User: The target is the damage-inducible protein DinB from Acidobacteriaceae, perhaps one domain of it.
Target sequence: MYVKELPGFGLPTLRAQIMHILNCEAFWIHTLQAAEYQDEDPADWSTIPDARRLQHCVGANTLAYLSGLTDEQLNTETELHFPDGDTAVRTPALILHHVLTHAFHHKGQIVSMCRILGHPAPDTDLNPIR
The starting binder is a nanobody of 125 residues.
Starting binder sequence: QVQLQESGGGLVQAGGSLRLSCAASGGTISYYKMGWFRQAPGKEREFVAASDSSLDLTYYADSVRGRFTISRDNAKNTVYLEMNSLKPEDTAVYYCAASKRMFSPRLGPEYYNFWGQGTQVTVSS

Here is the predicted structure of the unmutated complex.
Amino acid sequence: MYVKELPGFGLPTLRAQIMHILNCEAFWIHTLQAAEYQDEDPADWSTIPDARRLQHCVGANTLAYLSGLTDEQLNTETELHFPDGDTAVRTPALILHHVLTHAFHHKGQIVSMCRILGHPAPDTDLNPIR
Amino acid sequence: QVQLQESGGGLVQAGGSLRLSCAASGGTISYYKMGWFRQAPGKEREFVAASDSSLDLTYYADSVRGRFTISRDNAKNTVYLEMNSLKPEDTAVYYCAASKRMFSPRLGPEYYNFWGQGTQVTVSS
């Protein structure tokens, strides 16, 4: 199931979806930290317990970044440097919003994939509706 | 681009102790998986120790476990290797390394992107 391919998705396995979410989060947080990041290889994180472990690592790094961020810094434009040499001027708030909306987009694909595989999707609403 | 410089190598008698330092510049060690490797004459470069600061985890080769300790001083942007109970078999050039795959459990040298120039450790019998 975790590695079963479903046609019609650009990331056709649950593993690919989850790894993409985690790598995207780690990439943007490292970029905000002015640090280089190389995507984690799905082959190194091939099981659900592996993915949980990676999520814990990625989340701990995100939390460490947030813990050091002042309210003023959150809303102050910062020059970001990308691996190809390009730059952009963005606020940390905008980047964090992008990380969340990107994860939400792929969460929607994951929920659809679980339903197709015959598994009930969990209720993911912030305030569940009866 | 992280740049790494090792120091603290030298000649020491068997049973002795030595501390290696790896000063980093051009990047912050907190955002990299840091490692120590060594290469004895006629042998391949081999893993010694690694530090993952995101989960506060350390990793050691079996041949050094209990004798060597990796540590970090983030304020000095420096990684250390404390080597105790040294044996002639520990004689090698020791290298500091950093990986952009901060979270990877892989320990082989092919997973590290930045390398120091090395420092010689010689343990006399």
Where does the binder sit, and what holds it there?

Model: Numbering both chains sequentially, the site combines target helices, including H30, L54, C57, V58 and N61, with a loop running from A35 to D41. That loop is rich in acid: E36, D39, E40 and D41, with D44 just beyond. The binder's F103 sits against the target's H30, Y37, E40, L54, C57, V58 and N61. Its K100 and R106 form salt bridges with the target's E36 and D44. Binder Y31 rests on target Q33 and A35, and binder L55 on target H56 and C57. All of this, structures and binding outcomes alike, is calculated; none of it has been measured.

User: Start with L55M and F103W together. Does that variant bind the target more tightly or more loosely than the current lead, which is the starting design?

Model: More loosely, by prediction, so the starting design remains the lead. Both positions touch the target's greasy patch around C57, and F103 reaches deep into it. The model can't place either new side chain reliably, so their contacts are unknown. Tryptophan may simply be too big for the space phenylalanine fills, but the two swaps can't be separated.

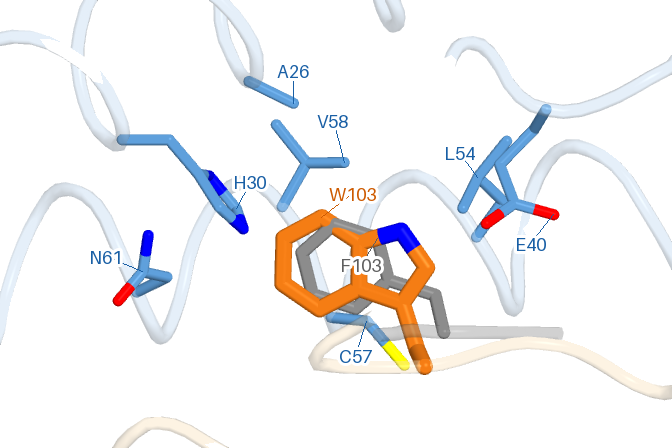
Close-up of F103W near target residues H30, L54, C57 and V58, with the old side chain in gray, the new one in orange and the target's residues in blue. Only one of the repeated predictions is pictured each time, with dashes for its possible hydrogen bonds; the text counts only contacts that most of the models share.

User: Thinking about F103L with F114L. Worth it?

Model: Probably not; binding is predicted to fall, and the lead is unchanged. F103 has the broad contact described above, while F114 only grazes the target's E36. Neither leucine gets a trustworthy position. Leucine is greasy too, but it lacks the flat aromatic ring, which may matter at 103. The pairing leaves that unproven.

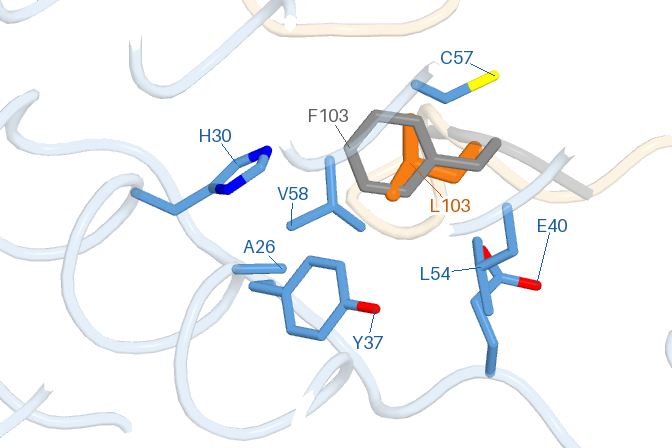
Close-up of F103L with target residues Y37, E40, L54, C57 and V58.

User: Would S54A plus N113D bind weaker than the current lead, or stronger?

Model: Much weaker, according to the prediction, so the lead stands. Binder S54 makes only slight contact with target C57 and A60, whereas N113 hydrogen-bonds to target Q38. No reliable pose emerges for the replacements. One possible reason is that N113D brings a negative charge close to the target's acidic loop, though S54A could also contribute.

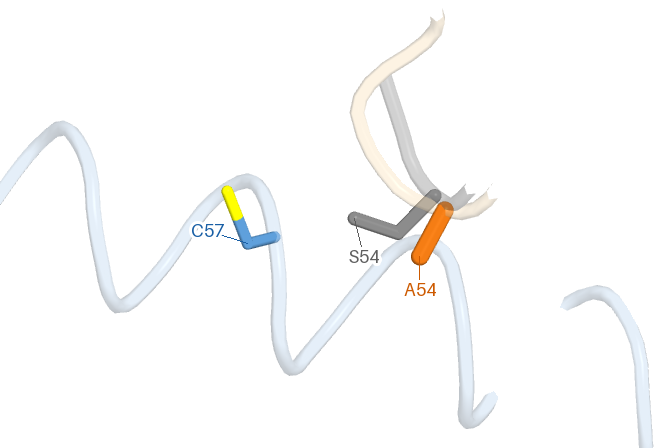
Close-up of S54A, laid onto the earlier design's pose, with target residue C57.

User: What does the pair D52N and D56G do to affinity for the target?

Model: It is predicted to raise it, and this variant becomes the current lead. Neither position has a steady target contact before or after. Elsewhere, binder Y31 now also packs against target H30, while F103 lets go of H30 and N113 loses its hydrogen bond to Q38. That mixed exchange doesn't explain the gain.

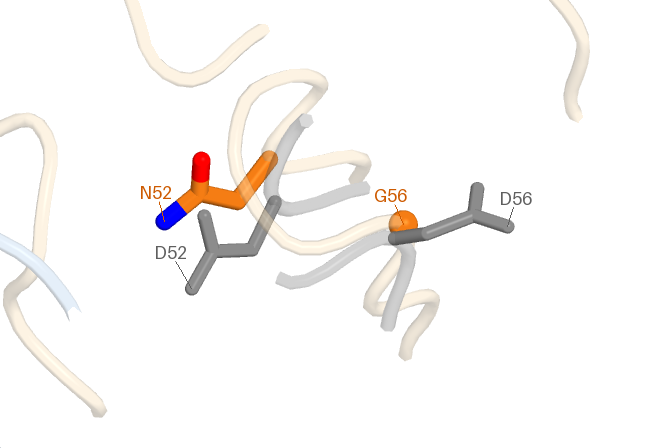
Close-up of D52N and D56G, with no target residue close enough to be drawn.

User: Does Y31N, made on that new lead, give the target a stronger partner?

Model: Yes, a stronger partner is predicted, and Y31N is carried forward. Both residues make a backbone hydrogen bond to target H30 and pack against H30 and A35. The tyrosine also touched Q33, a contact the asparagine gives up. A small polar side chain seems to be enough here, without the large ring.

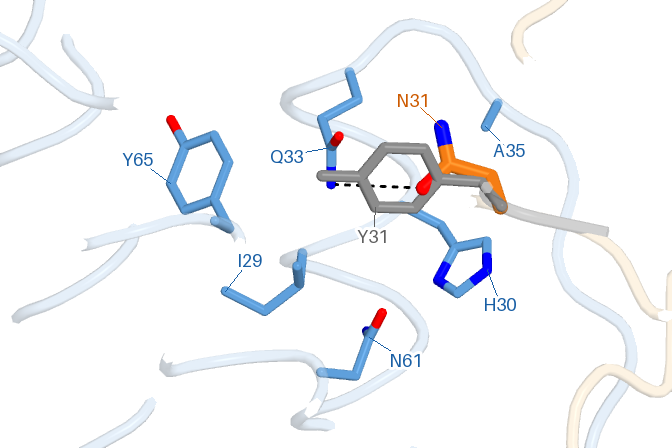
Close-up of Y31N with target residues H30, Q33 and A35.

User: Next, S54H and K100W. Tighter or looser than the current lead?

Model: Far looser, the model predicts, and the lead stays put. K100 lies along target E36, Y37 and Q38, with a salt bridge to E36 and a backbone-to-backbone hydrogen bond to Q38. S54 brushes A60 and N61. The new side chains can't be placed with confidence. Tryptophan has no charge to pair with E36, a likely cost, but S54H may add its own.

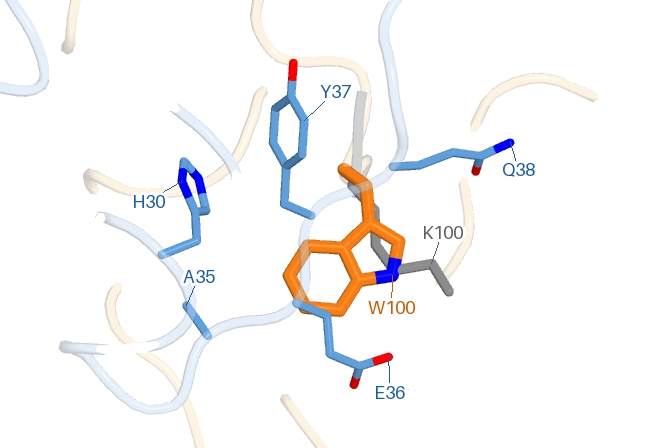
Close-up of K100W, laid onto the earlier design's pose, with target residues E36, Y37 and Q38.

User: And N31L, K100H and R106N as a set: worth trying?

Model: Probably not; a large drop in binding is predicted, with no change of lead. N31 holds target H30 and A35, K100 pairs with E36, and R106 forms a salt bridge with D44. None of the three replacements has a dependable pose. Histidine is mostly uncharged at neutral pH and asparagine is always neutral, so both salt bridges are probably weakened or lost. How much each swap costs is unknown.

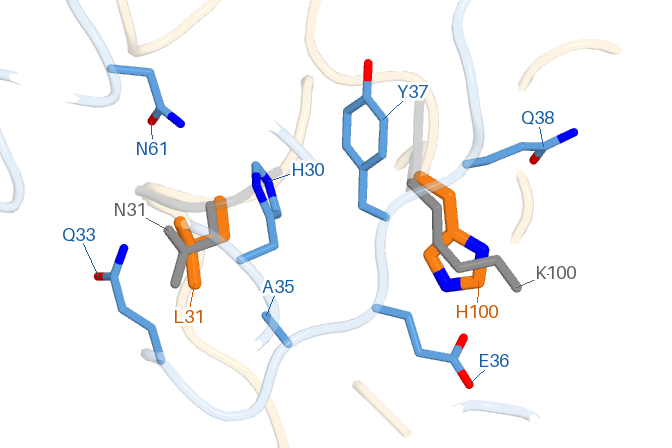
Close-up of N31L and K100H with target residues H30, A35, E36 and Q38.

User: Would N31Y, which restores the original tyrosine, combined with S54T be weaker than the current lead, or stronger?

Model: Weaker by a wide margin, as modelled, so N31 and S54 stay. The contacts don't show why. Y31 keeps the backbone hydrogen bond to target H30 and regains Q33, while T54 packs on N61, which S54 only grazes. More contact, then, doesn't bring tighter predicted binding. The result agrees with the earlier preference for asparagine at 31, but S54T may share the blame.

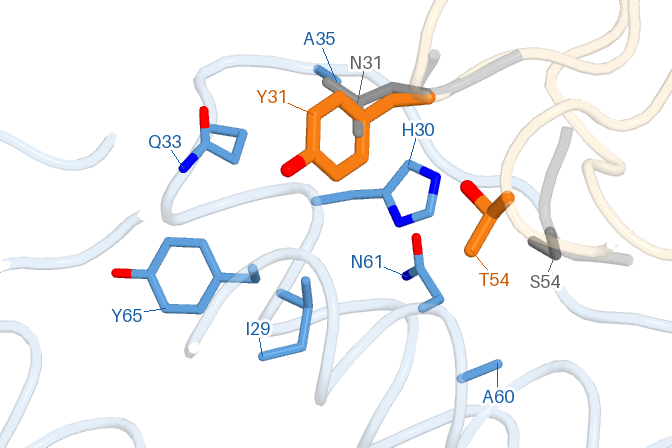
Close-up of N31Y and S54T with target residues H30, Q33, A35 and N61.

User: What does F103Y do on its own?

Model: It is expected to lower affinity sharply, and the lead keeps F103. The tyrosine still packs on target Y37, L54, C57 and V58 and keeps the backbone hydrogen bond to E40. It gains H30 and W45 but loses its packing on A26, E40 and N61. Elsewhere, N31 loses its contacts with H30, and Y32 its hydrogen bond to the backbone of E36. The added hydroxyl probably suits this greasy pocket poorly.

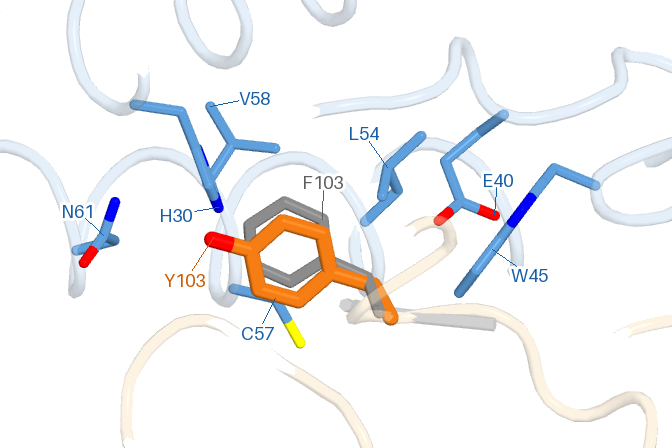
Close-up of F103Y with target residues H30, W45, L54, C57 and V58.

User: Does Y32K give a stronger partner than the current lead?

Model: No, a much weaker one is predicted, and Y32 remains. Its side chain hydrogen-bonds to the backbone of target E36. The lysine has no reliable pose. It brings a positive charge to an acidic area, yet that apparently doesn't make up for losing tyrosine's ring and hydroxyl.

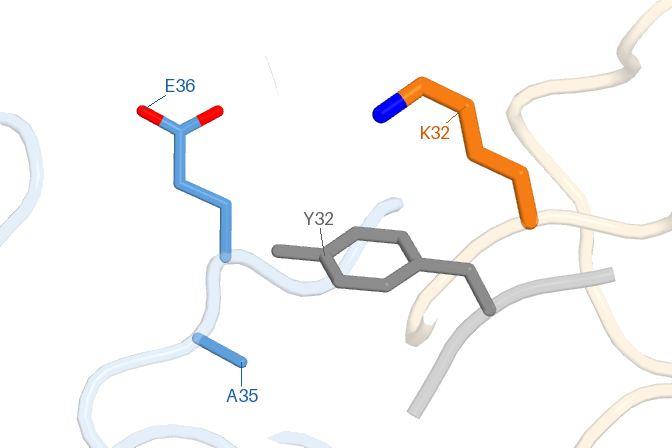
Close-up of Y32K with target residues A35 and E36.

User: Take Y32L with R106T. More tightly or more loosely bound?

Model: Much more loosely, by prediction; the lead is unchanged. Leucine can't make a side-chain hydrogen bond to E36's backbone, and threonine can't form R106's salt bridge with target D44. Those losses are a reasonable explanation, but neither new residue is confidently placed and the swaps aren't tested apart here.

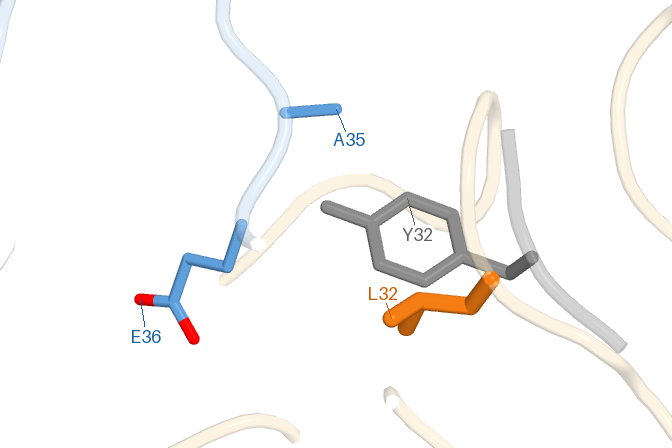
Close-up of Y32L with target residues A35 and E36.

User: Thinking about L55R. Worth it?

Model: Probably not; binding is predicted to fall, so L55 stays. The arginine actually touches more: it packs on target H56 and C57 and hydrogen-bonds to H56, where the leucine packs on C57 alone. Meanwhile, Y32 loses its hydrogen bond to E36's backbone. That loss may outweigh the local gain.

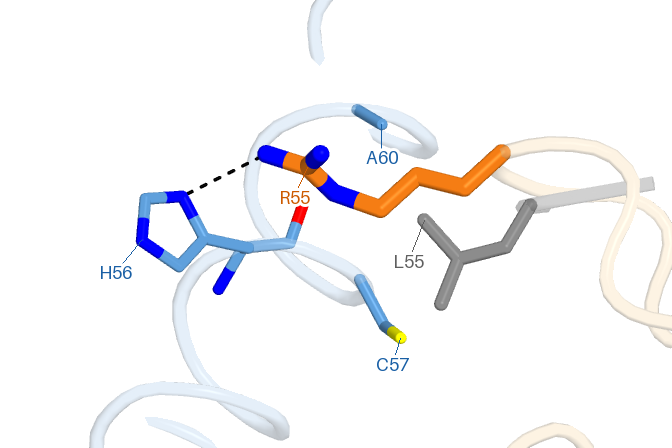
Close-up of L55R with target residues H56, C57 and A60.

User: Would P105M with R106G be weaker than the current lead, or stronger?

Model: Weaker, most likely, so both original residues stay. P105 packs on target D44 and W45, but M105 only skims R53. G106 has no side chain to replace R106's salt bridge with D44. N31 also loses its packing on H30, although N113 regains a hydrogen bond to Q38. The missing charge pair is a likely factor, not an isolated one.

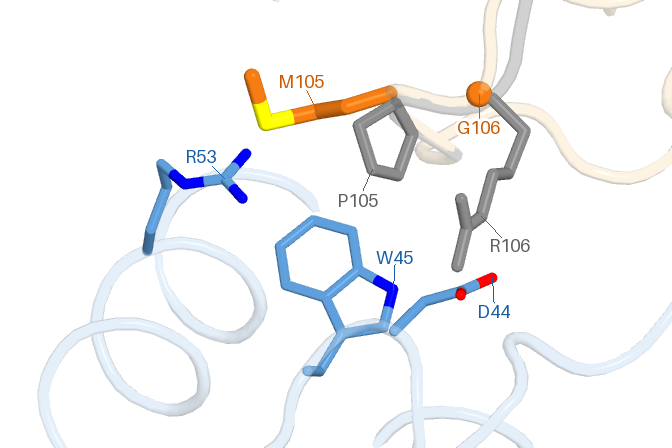
Close-up of P105M and R106G with target residues D44, W45 and R53.

User: What does Y32V alone do to affinity?

Model: It lowers it greatly, according to the model, and the lead holds. Valine is small and greasy, with no side-chain group to hydrogen-bond to E36's backbone as Y32 does. That probably accounts for at least part of the drop, though valine's own position is uncertain.

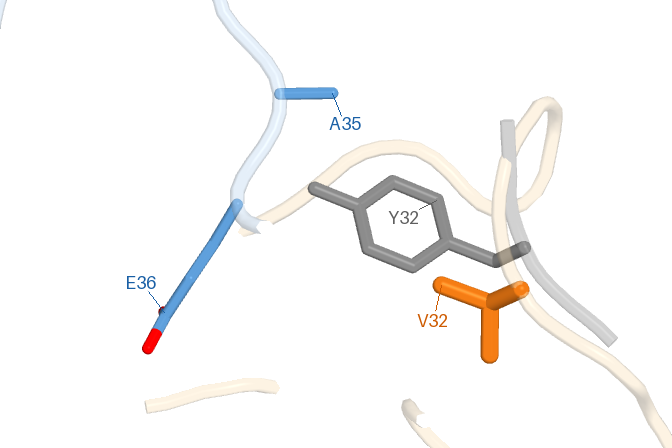
Close-up of Y32V with target residues A35 and E36.

User: Does the trio G108D, Y111D and F114M give a stronger partner?

Model: Yes, a stronger one is predicted, and all three swaps join the current lead. None of the new side chains has a steady target contact; even F114 only grazed E36. The visible changes are in neighbors: R101 now hydrogen-bonds to the backbone of target D39 and packs on E40, and R106 adds a salt bridge with D41. These could explain the gain, but the contacts don't show how the swaps bring them about, or which swap matters.

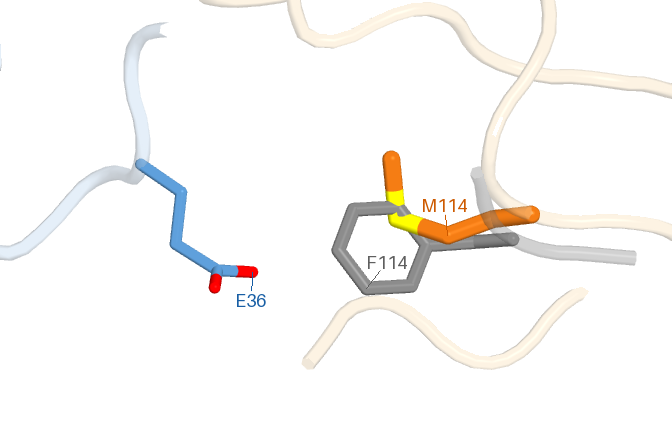
Close-up of F114M with target residue E36.

User: On that lead, do Y32H, Y59F and S104L together bind more tightly or more loosely?

Model: Far more loosely, by prediction, so none is kept. Y32 hydrogen-bonds to E36's backbone, Y59 has no steady target contact, and S104 makes a backbone hydrogen bond to E40. The replacements have no trustworthy pose. Histidine is smaller than tyrosine and lacks its hydroxyl, a plausible cost, but the other two swaps could matter as well.

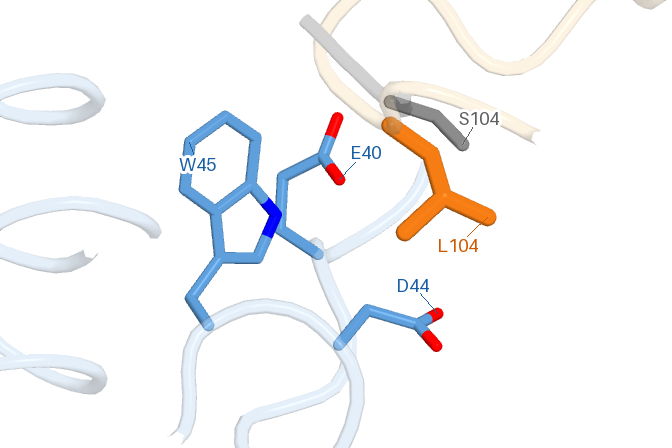
Close-up of S104L with target residues E40, D44 and W45.

User: Which design comes out best overall?

Model: The one carrying Y31N, D52N, D56G, G108D, Y111D and F114M, predicted to bind far more tightly than the starting design.
Best design sequence: QVQLQESGGGLVQAGGSLRLSCAASGGTISNYKMGWFRQAPGKEREFVAASNSSLGLTYYADSVRGRFTISRDNAKNTVYLEMNSLKPEDTAVYYCAASKRMFSPRLDPEDYNMWGQGTQVTVSS

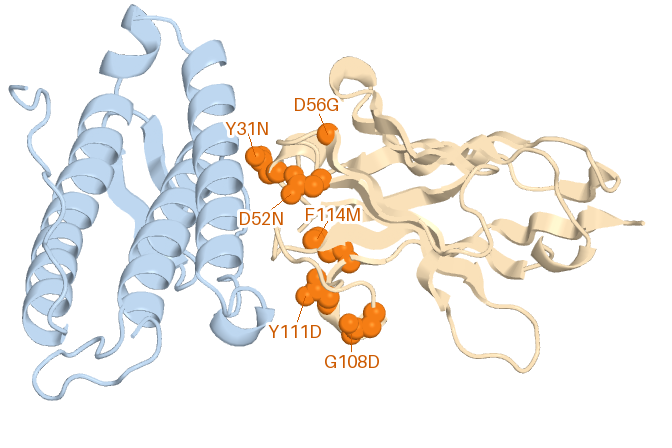
The whole final complex, with the target in pale blue, the binder in pale orange and the side chains that differ from the start as orange spheres.

User: So what does this target want from a binder?

Model: The predictions favor a phenylalanine at 103, filling the greasy pocket around the target's L54, C57 and V58. Tyrosine fails there alone; tryptophan and leucine fail only in company. They also favor tyrosine at 32, reaching E36's backbone: lysine and valine each fail alone, and leucine and histidine fail in combinations.

Around the acidic loop, positive side chains look valuable: K100 facing E36, and R106 facing D44 and D41. Every variant that removes either charge is predicted to be worse, though always alongside other swaps. R101 adds contacts with D39 and E40.

At 31, small, polar asparagine is favored over tyrosine. At 55, greasy leucine is favored over arginine, and methionine is untested alone. Keeping S54, P105 and N113 is the cautious choice, since their replacements lose only in combinations.

What to avoid is adding polarity in the F103 pocket, giving up Y32, or judging a swap by its contact count. Two of the gains come from swaps with no steady target contact of their own, so positions outside the interface deserve attention too, even when the reason stays unclear.